# Designing a helical minibinder for a PTS enzyme IIA component

A methionine lies in the midst of the target site, its flexible, nonpolar side chain sharing a helical surface with a histidine, glutamines and an aspartate. The target is the lichenan-specific enzyme IIA component of the phosphotransferase system (PTS), from Bacillota.

Target sequence: MADLEMIIFDIIGHGGNARALAYEALEKARAGEYDECDKLMEECKNEMNLAHNTQTKLVQDEIRGEDIKISLLLIHAQDQLMTSMAEQTLIMQMIEMQKELNALKN

Starting design, a 90-residue minibinder: MSKEEIEENINFLKEDAAFYRIIEKKDPDNAEAARKGRELAEALIGILKGGSGKLDFEEFFNALKSISSEASKEIAKWLLDLFRKAIENR

Folding the sequences together gives this model.
């Protein structure tokens, strides 16, 4: 079974889910719905963990000397995961800023 | 935001950087793109370690632009616009 392509697809899928959840969480924070924002960010973290668990398996296989093929699709998957991490990191900061702004409007 | 959650994200980013280093070694044709991905991961670690410190948006945006995907560039531009608007209190 050529598991590498399925692993790549799982990285892209979980990373994409995390990205979508982070953006939804930001919308809830802007609306002042902080409980829902926190729930969505927790789901985002879970999806990001799943994506990185798959990536960690590839890194460990490479360290053990298995000849992991580096392909354009694998690089694309890593880039997508990296952009999802960047978006999550900024959104975490933006949510905290939004909470502070909302508190100051009174 | 708990200190544990920040450390978990830092650990994920360290794994991302390690993966890009593998690409740098094994794939000369894509080594420069992988180096830029590694640098982005390192920049994000700096942001998380800084907490409420200064954010170098120019350095962050330039690192994010170095990732080659056109979709990723559009997302980065949209996110930067949101961040700029939040700072400007629109």
């Amino acid at each position: 079974m050529a598991d590498l392509e399925m692993i790549i697809f799982d990285i892209i899928g979980h990373g994409g889910n995390a990205r979508a959840l982070a953006y939804e969480a930001l919308e809830k924070a802007r609306a002042g719905e902080y409980d829902e924002c926190d729930k969505l960010m927790e789901e985002c973290k879970n999806e990001m963990n799943l994506a990185h668990n798959t990536q960690t398996k590839l890194v460990q296989d490479e360290i053990r000397g298995e000849d992991i093929k580096i392909s354009l699709l694998l690089i694309h998957a890593q880039d997508q995961l990296m952009t999802s991490m960047a978006e999550q990191t900024l959104i975490m900061q933006m949510i905290e800023m939004q909470k502070e702004l909302n508190a100051l409007k009174n | 935001m708990s200190k544990e959650e920040i450390e978990e994200n830092i650990n994920f980013l360290k794994e991302d950087a390690a993966f890009y280093r593998i690409i740098e070694k094994k794939d000369p044709d894509n080594a420069e793109a992988a180096r830029k991905g590694r640098e982005l991961a390192e920049a994000l670690i700096g942001i998380l370690k800084g907490g409420s410190g200064k954010l170098d948006f120019e350095e962050f945006f330039n690192a994010l632009k170095s990732i080659s995907s056109e979709a990723s560039k559009e997302i980065a531009k949209w996110l930067l616009d949101l961040f700029r608007k939040a700072i400007e209190n629109r």

That methionine is target M82. The binder's first helix runs past it, from around target K45 and H52 to I70 and I75, and its other three helices add contacts alongside. All structures here are generated by a model, and all effects on binding are computed from them rather than measured.

Each candidate carries one binder mutation and is compared with the working design, the best so far.

## A41→M

The calculation strongly disfavors A41→M. Binder A41, in helix 2, rests against target M82, and with methionine there the model cannot place the binder reliably. Alanine's methyl group may already fill the available space.

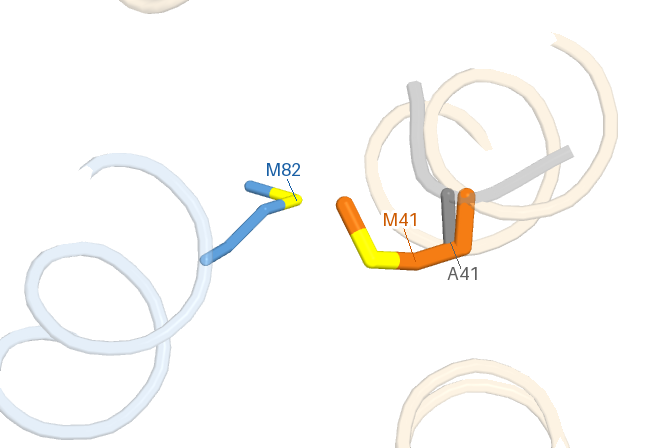
Binder A41→M beside target M82, with the old side chain in gray, the new one in orange and target residues in blue. These views use one predicted model apiece and draw its polar contacts as dashes; the text counts only contacts that most of the models share.

## N30→I

N30→I is predicted to diminish binding. Binder N30, in helix 2, touches target I75. Isoleucine keeps that contact, but the binder shifts on the target. A hydrophobic partner for I75 looks sensible, yet a side chain branched so near the backbone may fit awkwardly here.

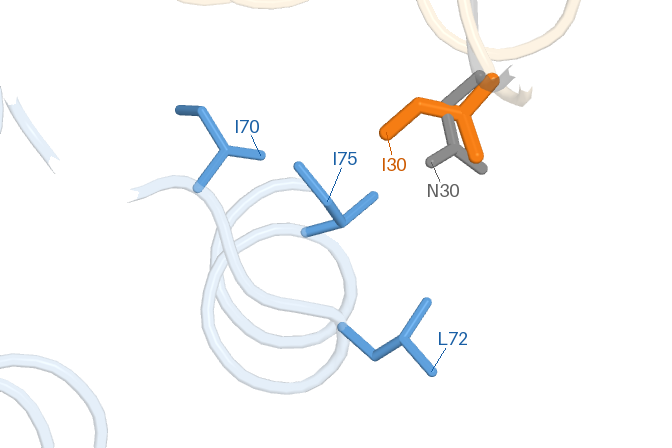
N30→I with target I70, L72 and I75.

## D16→M

With D16→M, the candidate is expected to be a weaker binder. In helix 1, D16 hydrogen-bonds to target H52, Q55 and Q78 and lies against H52 and M82. The mutant has no dependable docked position, probably because methionine cannot replace the carboxylate at the center of this polar network.

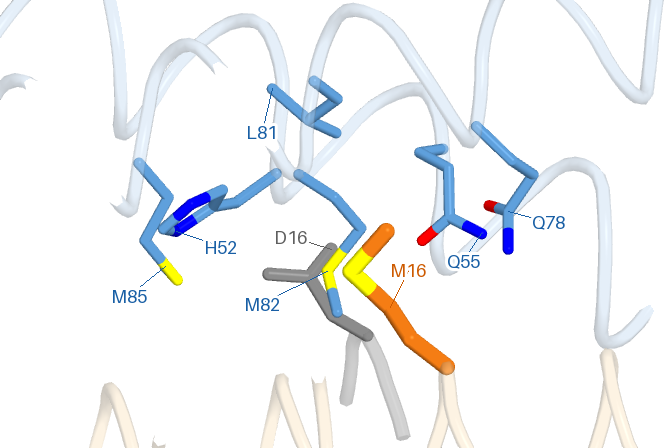
D16→M with target H52, Q55, Q78 and M82.

## L44→F

L44→F makes binding much less likely, by the model. Binder L44, in helix 2, meets target A86, and the phenylalanine version yields no trustworthy complex. Both residues are hydrophobic, so the likely difficulty is the size and rigidity of the ring.

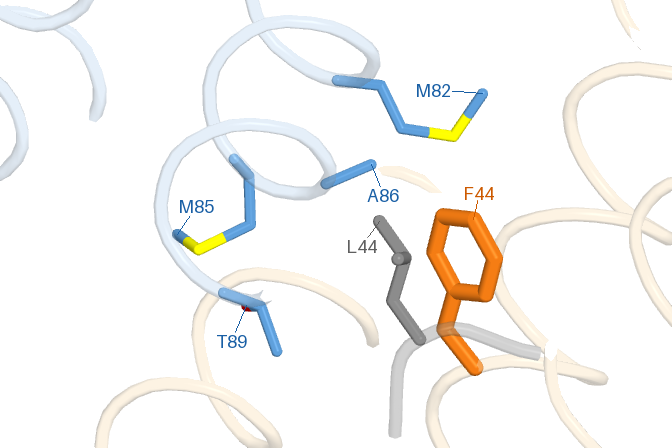
L44→F with target M82, M85, A86 and T89.

## M1→Y

M1→Y leaves predicted binding about the same. At the binder's N-terminus, M1 leans on target M92. Tyrosine reaches both M92 and E96, and binder N9 gains a hydrogen bond to target Q88. These additions bring no clear benefit, so the working design keeps M1.

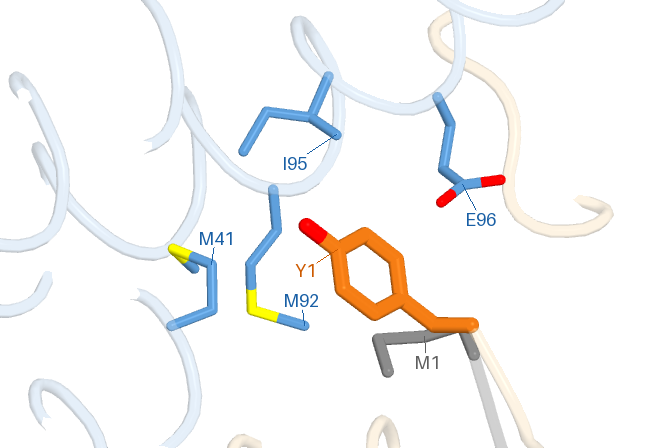
M1→Y with target M92, I95 and E96.

## L40→M

The L40→M candidate is disfavored by the calculation. Either side chain at this helix 2 position touches target M82. Elsewhere, binder W78 picks up target L26 and E27, and binder L79 picks up M94. The contacts do not explain the decline.

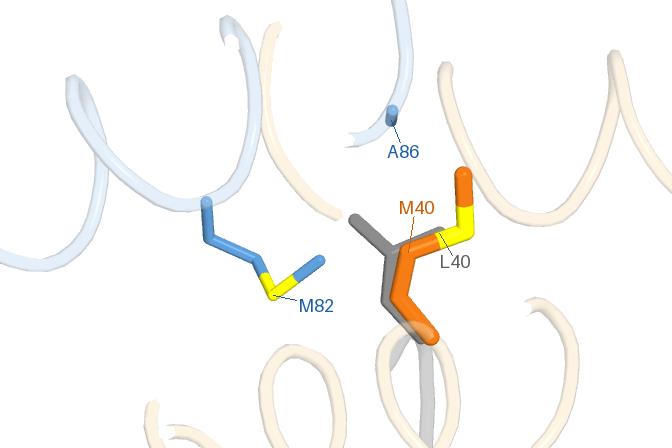
L40→M with target M82 and A86.

## A41→V

A41→V is expected to give a far weaker binder. Valine adds just two carbons to the alanine facing target M82, yet the model no longer settles on a complex. Together with the methionine result, this suggests little spare room at binder position 41.

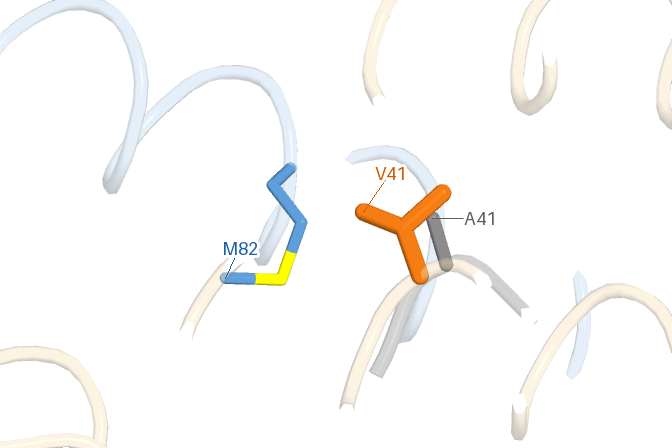
A41→V beside target M82.

## F19→G

F19→G is predicted to diminish binding sharply. From helix 1, the F19 ring nestles among target Q55, L58, V59, L74 and Q78. Glycine removes the whole side chain, and the docking becomes uncertain. Lost hydrophobic burial is a likely cause, and glycine also tends to loosen helices.

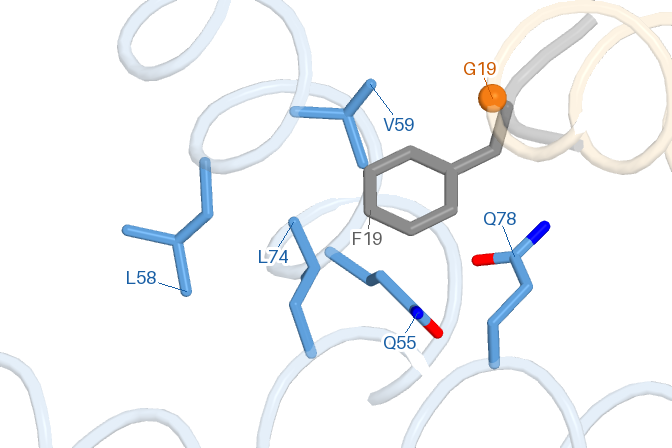
F19→G with target Q55, L58, V59, L74 and Q78.

## Y20→E

By the model, the Y20→E candidate is far less likely to bind. Binder Y20, in helix 1, lays its ring against target Q78 and M82 and hydrogen-bonds to D79. No reliable arrangement emerges with glutamate, which lacks the ring and could bring a negative charge close to D79.

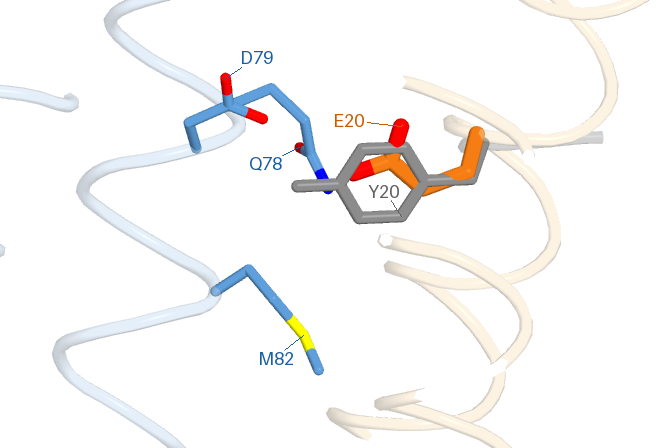
Y20→E with target Q78, D79 and M82.

## Y20→F

Y20→F is heavily disfavored by the calculation. Phenylalanine retains the ring that meets target Q78 and M82, but the binder's placement is again unresolved. Neither phenylalanine nor glutamate has tyrosine's hydroxyl, which points to its hydrogen bond with target D79 as an important feature.

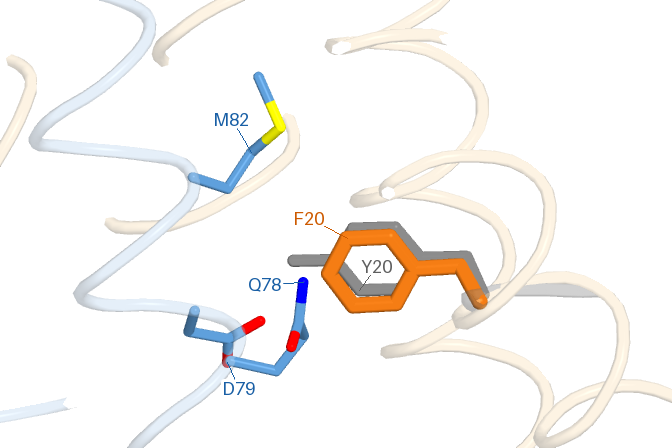
Y20→F with target Q78, D79 and M82.

## N30→Q

N30→Q is predicted to boost binding. Where asparagine touches only target I75, glutamine also reaches L72. In helix 4, binder W78 gains contact with target L26 and M94, and binder L79 with M94. Glutamine is longer than asparagine and lacks isoleucine's early branch, so reach and flexibility may matter more here than hydrophobicity. The working design now carries Q30.

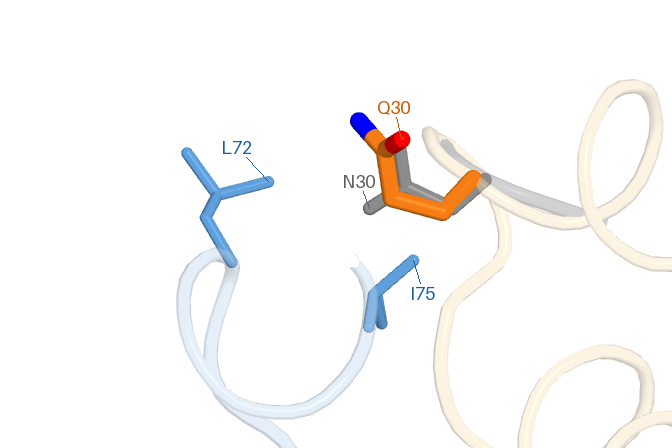
N30→Q with target L72 and I75.

## L44→F with Q30 present

In this background, L44→F is expected to make a much weaker binder. L44 now touches target T89 as well as A86, and phenylalanine once more leaves the model without a credible complex. The repeated result supports the idea that the ring does not fit.

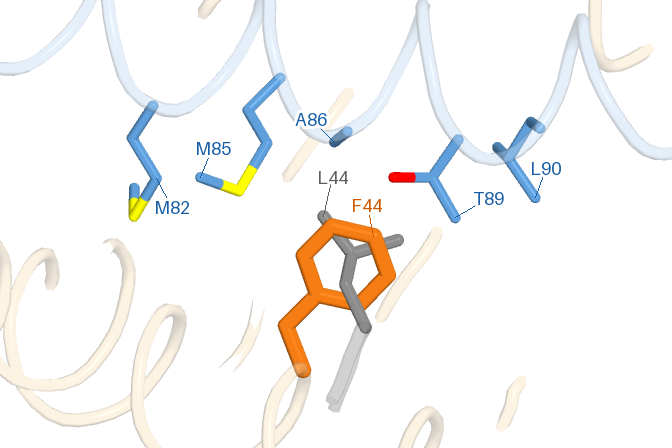
L44→F with target M85, A86, T89 and L90.

## E8→K

E8→K lowers the likelihood of binding, by the model. Binder E8, in helix 1, lies against target K45, with which it forms a salt bridge in the starting design. Lysine loses that contact and only grazes target N49, plausibly because the two positive charges repel.

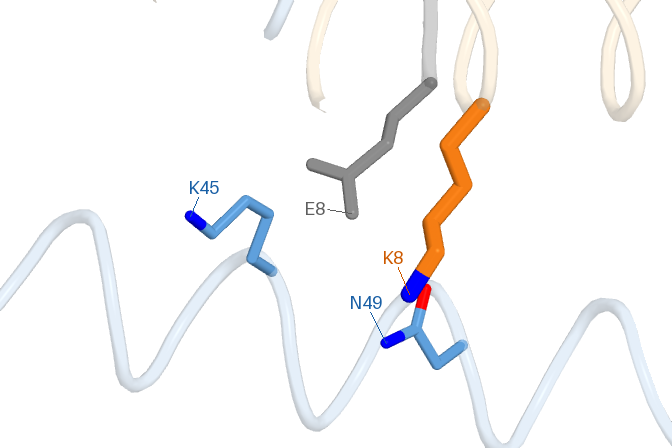
E8→K with target K45 and N49.

## F19→Y

A large drop in binding is predicted for F19→Y. Tyrosine adds a hydroxyl to the ring held among target Q55, L58, V59, L74 and Q78, and no convincing binding mode results. The pocket may lack room or a partner for that group. Read alongside glycine, this suggests a need for a ring with a nonpolar tip.

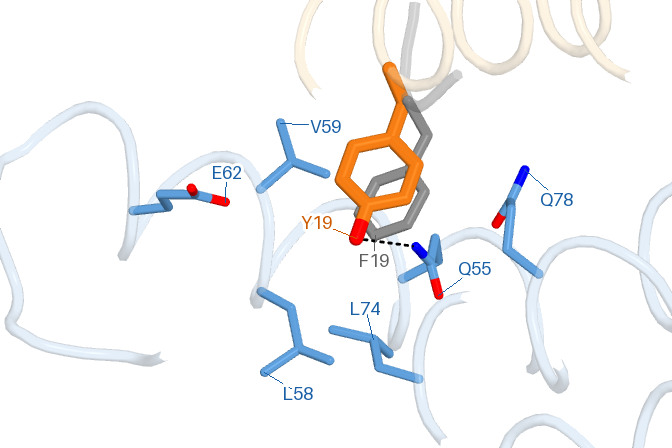
F19→Y with target Q55, L58, V59, L74 and Q78.

## N9→A

The calculation comes out strongly against N9→A. In helix 1 of the working design, N9 touches target M85 and hydrogen-bonds to Q88. With alanine, the model is unsure where the binder sits. Although alanine suits helices, it lacks the amide that seems to help secure this end.

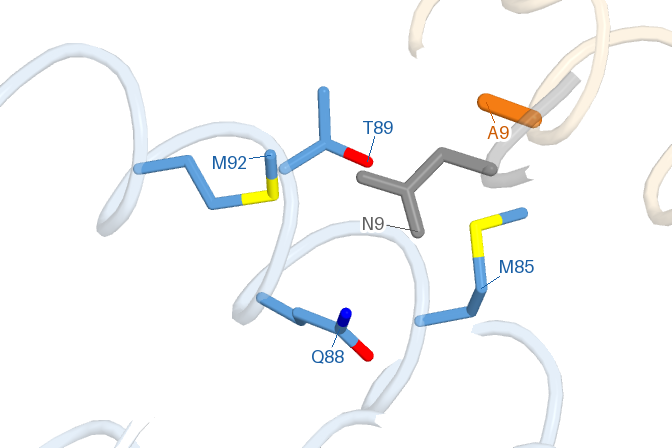
N9→A with target M85, Q88 and T89.

## L13→H

L13→H is expected to produce a considerably weaker binder. L13, in helix 1, makes a hydrophobic contact with target M85, while the histidine version cannot be docked with confidence. Burying a polar ring against methionine probably costs more than it returns.

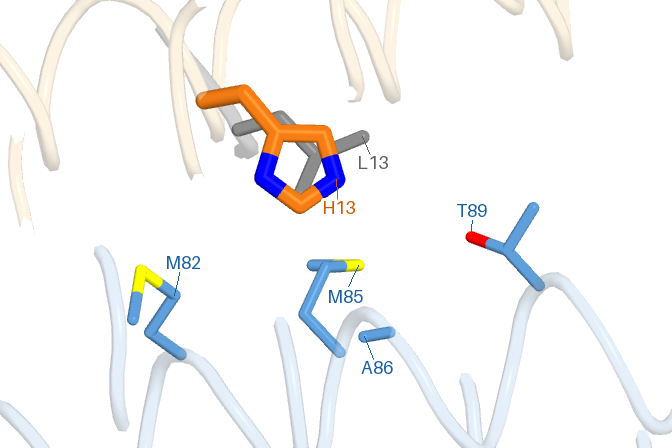
L13→H with target M82, M85, A86 and T89.

## K85→E

K85→E is predicted to boost binding greatly. Binder K85, in helix 4, holds a positive charge near target R30. Glutamate instead forms a salt bridge with target K105, hydrogen-bonds to Q98 and lies along L101 and K105. Binder A86 also gains target L101, while binder I75 trades target E87 for I91.

The reversal appears to replace repulsion with attraction in a basic patch of the target. E85 joins Q30 in the working design.

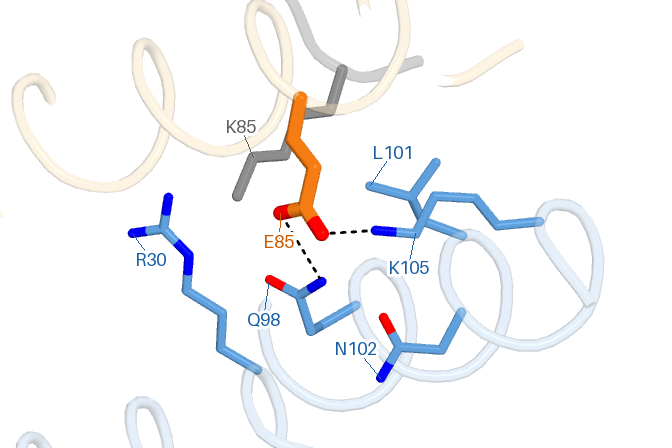
K85→E with target R30, Q98, L101 and K105.

## F57→V

With F57→V, binding is less likely, by the model. From helix 3, F57 covers target L90, Q93 and M94, whereas valine keeps no consistent contact. Binder F60 also loses target A86, and binder I75 gives up target Y23 and I91 while regaining E87. Valine seems too short for this patch, and its neighbors appear to resettle as a result.

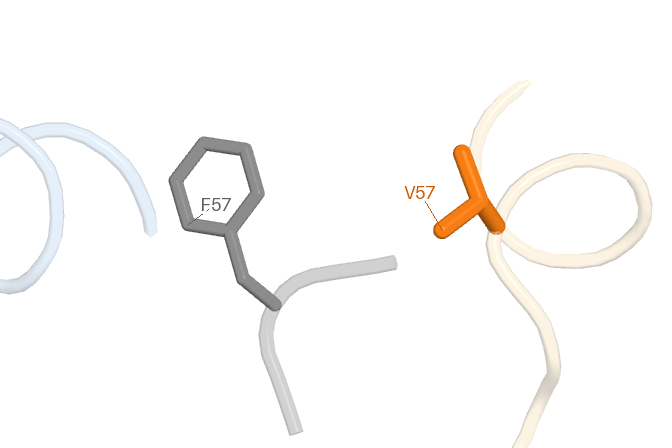
F57→V, with the old binder laid onto the new pose and no target residue close enough to be drawn.

## F12→W

F12→W is favored by the calculation. In helix 1, F12 contacts target M48, N49, H52 and M85, and its backbone hydrogen-bonds to H52. Tryptophan keeps all of this, extends to K45 and adds a hydrogen bond to N49. Binder N9 bonds to target Q88 in this model, while binder D16 loses its packing against H52.

The larger indole ring, with its NH donor, appears well matched to this partly polar surface. W12 is carried forward.

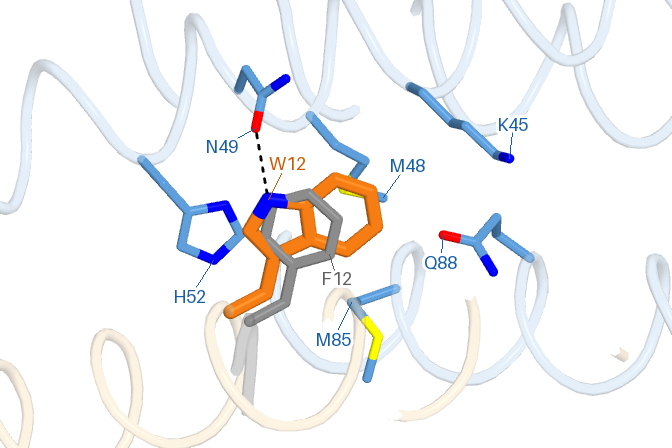
F12→W with target K45, M48, N49, H52 and M85.

## The resulting design

The best design overall combines N30→Q, K85→E and F12→W. It is expected to be a much stronger binder than the starting design, and the model is confident of its interface, in which binder E85 forms salt bridges with both target R30 and K105.

Final sequence: MSKEEIEENINWLKEDAAFYRIIEKKDPDQAEAARKGRELAEALIGILKGGSGKLDFEEFFNALKSISSEASKEIAKWLLDLFREAIENR

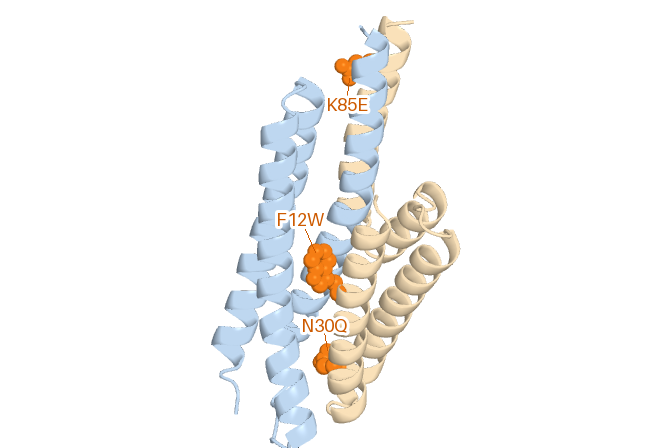
The whole final complex, with the target in pale blue, the binder in pale orange and the side chains that differ from the start as orange spheres.

## What this target wants from a binder

The predictions favor a closely fitted first helix. On the binder, that means tryptophan at 12 beside target M48, N49 and H52, leucine at 13 against M85, and phenylalanine at 19 among L58 and L74. Specific polar groups accompany them: the N9 amide for target Q88, the D16 carboxylate for H52, Q55 and Q78, and the Y20 hydroxyl for D79.

In helix 2, the calculation prefers glutamine at 30 to reach target L72 and I75, and retains L40, A41 and L44 from the starting design's contact with target M82 and A86. Helix 3 benefits from a large hydrophobic residue at 57, over target L90 and M94. Acidic residues are favored at binder position 8, facing target K45, and especially at 85, near R30 and K105.

The predictions argue against extra bulk at binder positions 41 and 44, smaller side chains at 19 and 57, a polar ring at 13 or 19, and lysine beside the target's basic residues. They also disfavor stripping the hydrogen-bonding groups from 9, 16 or 20. In these models, added contacts alone do not ensure improvement; the side chain also has to suit the space, polarity and charge that the target presents.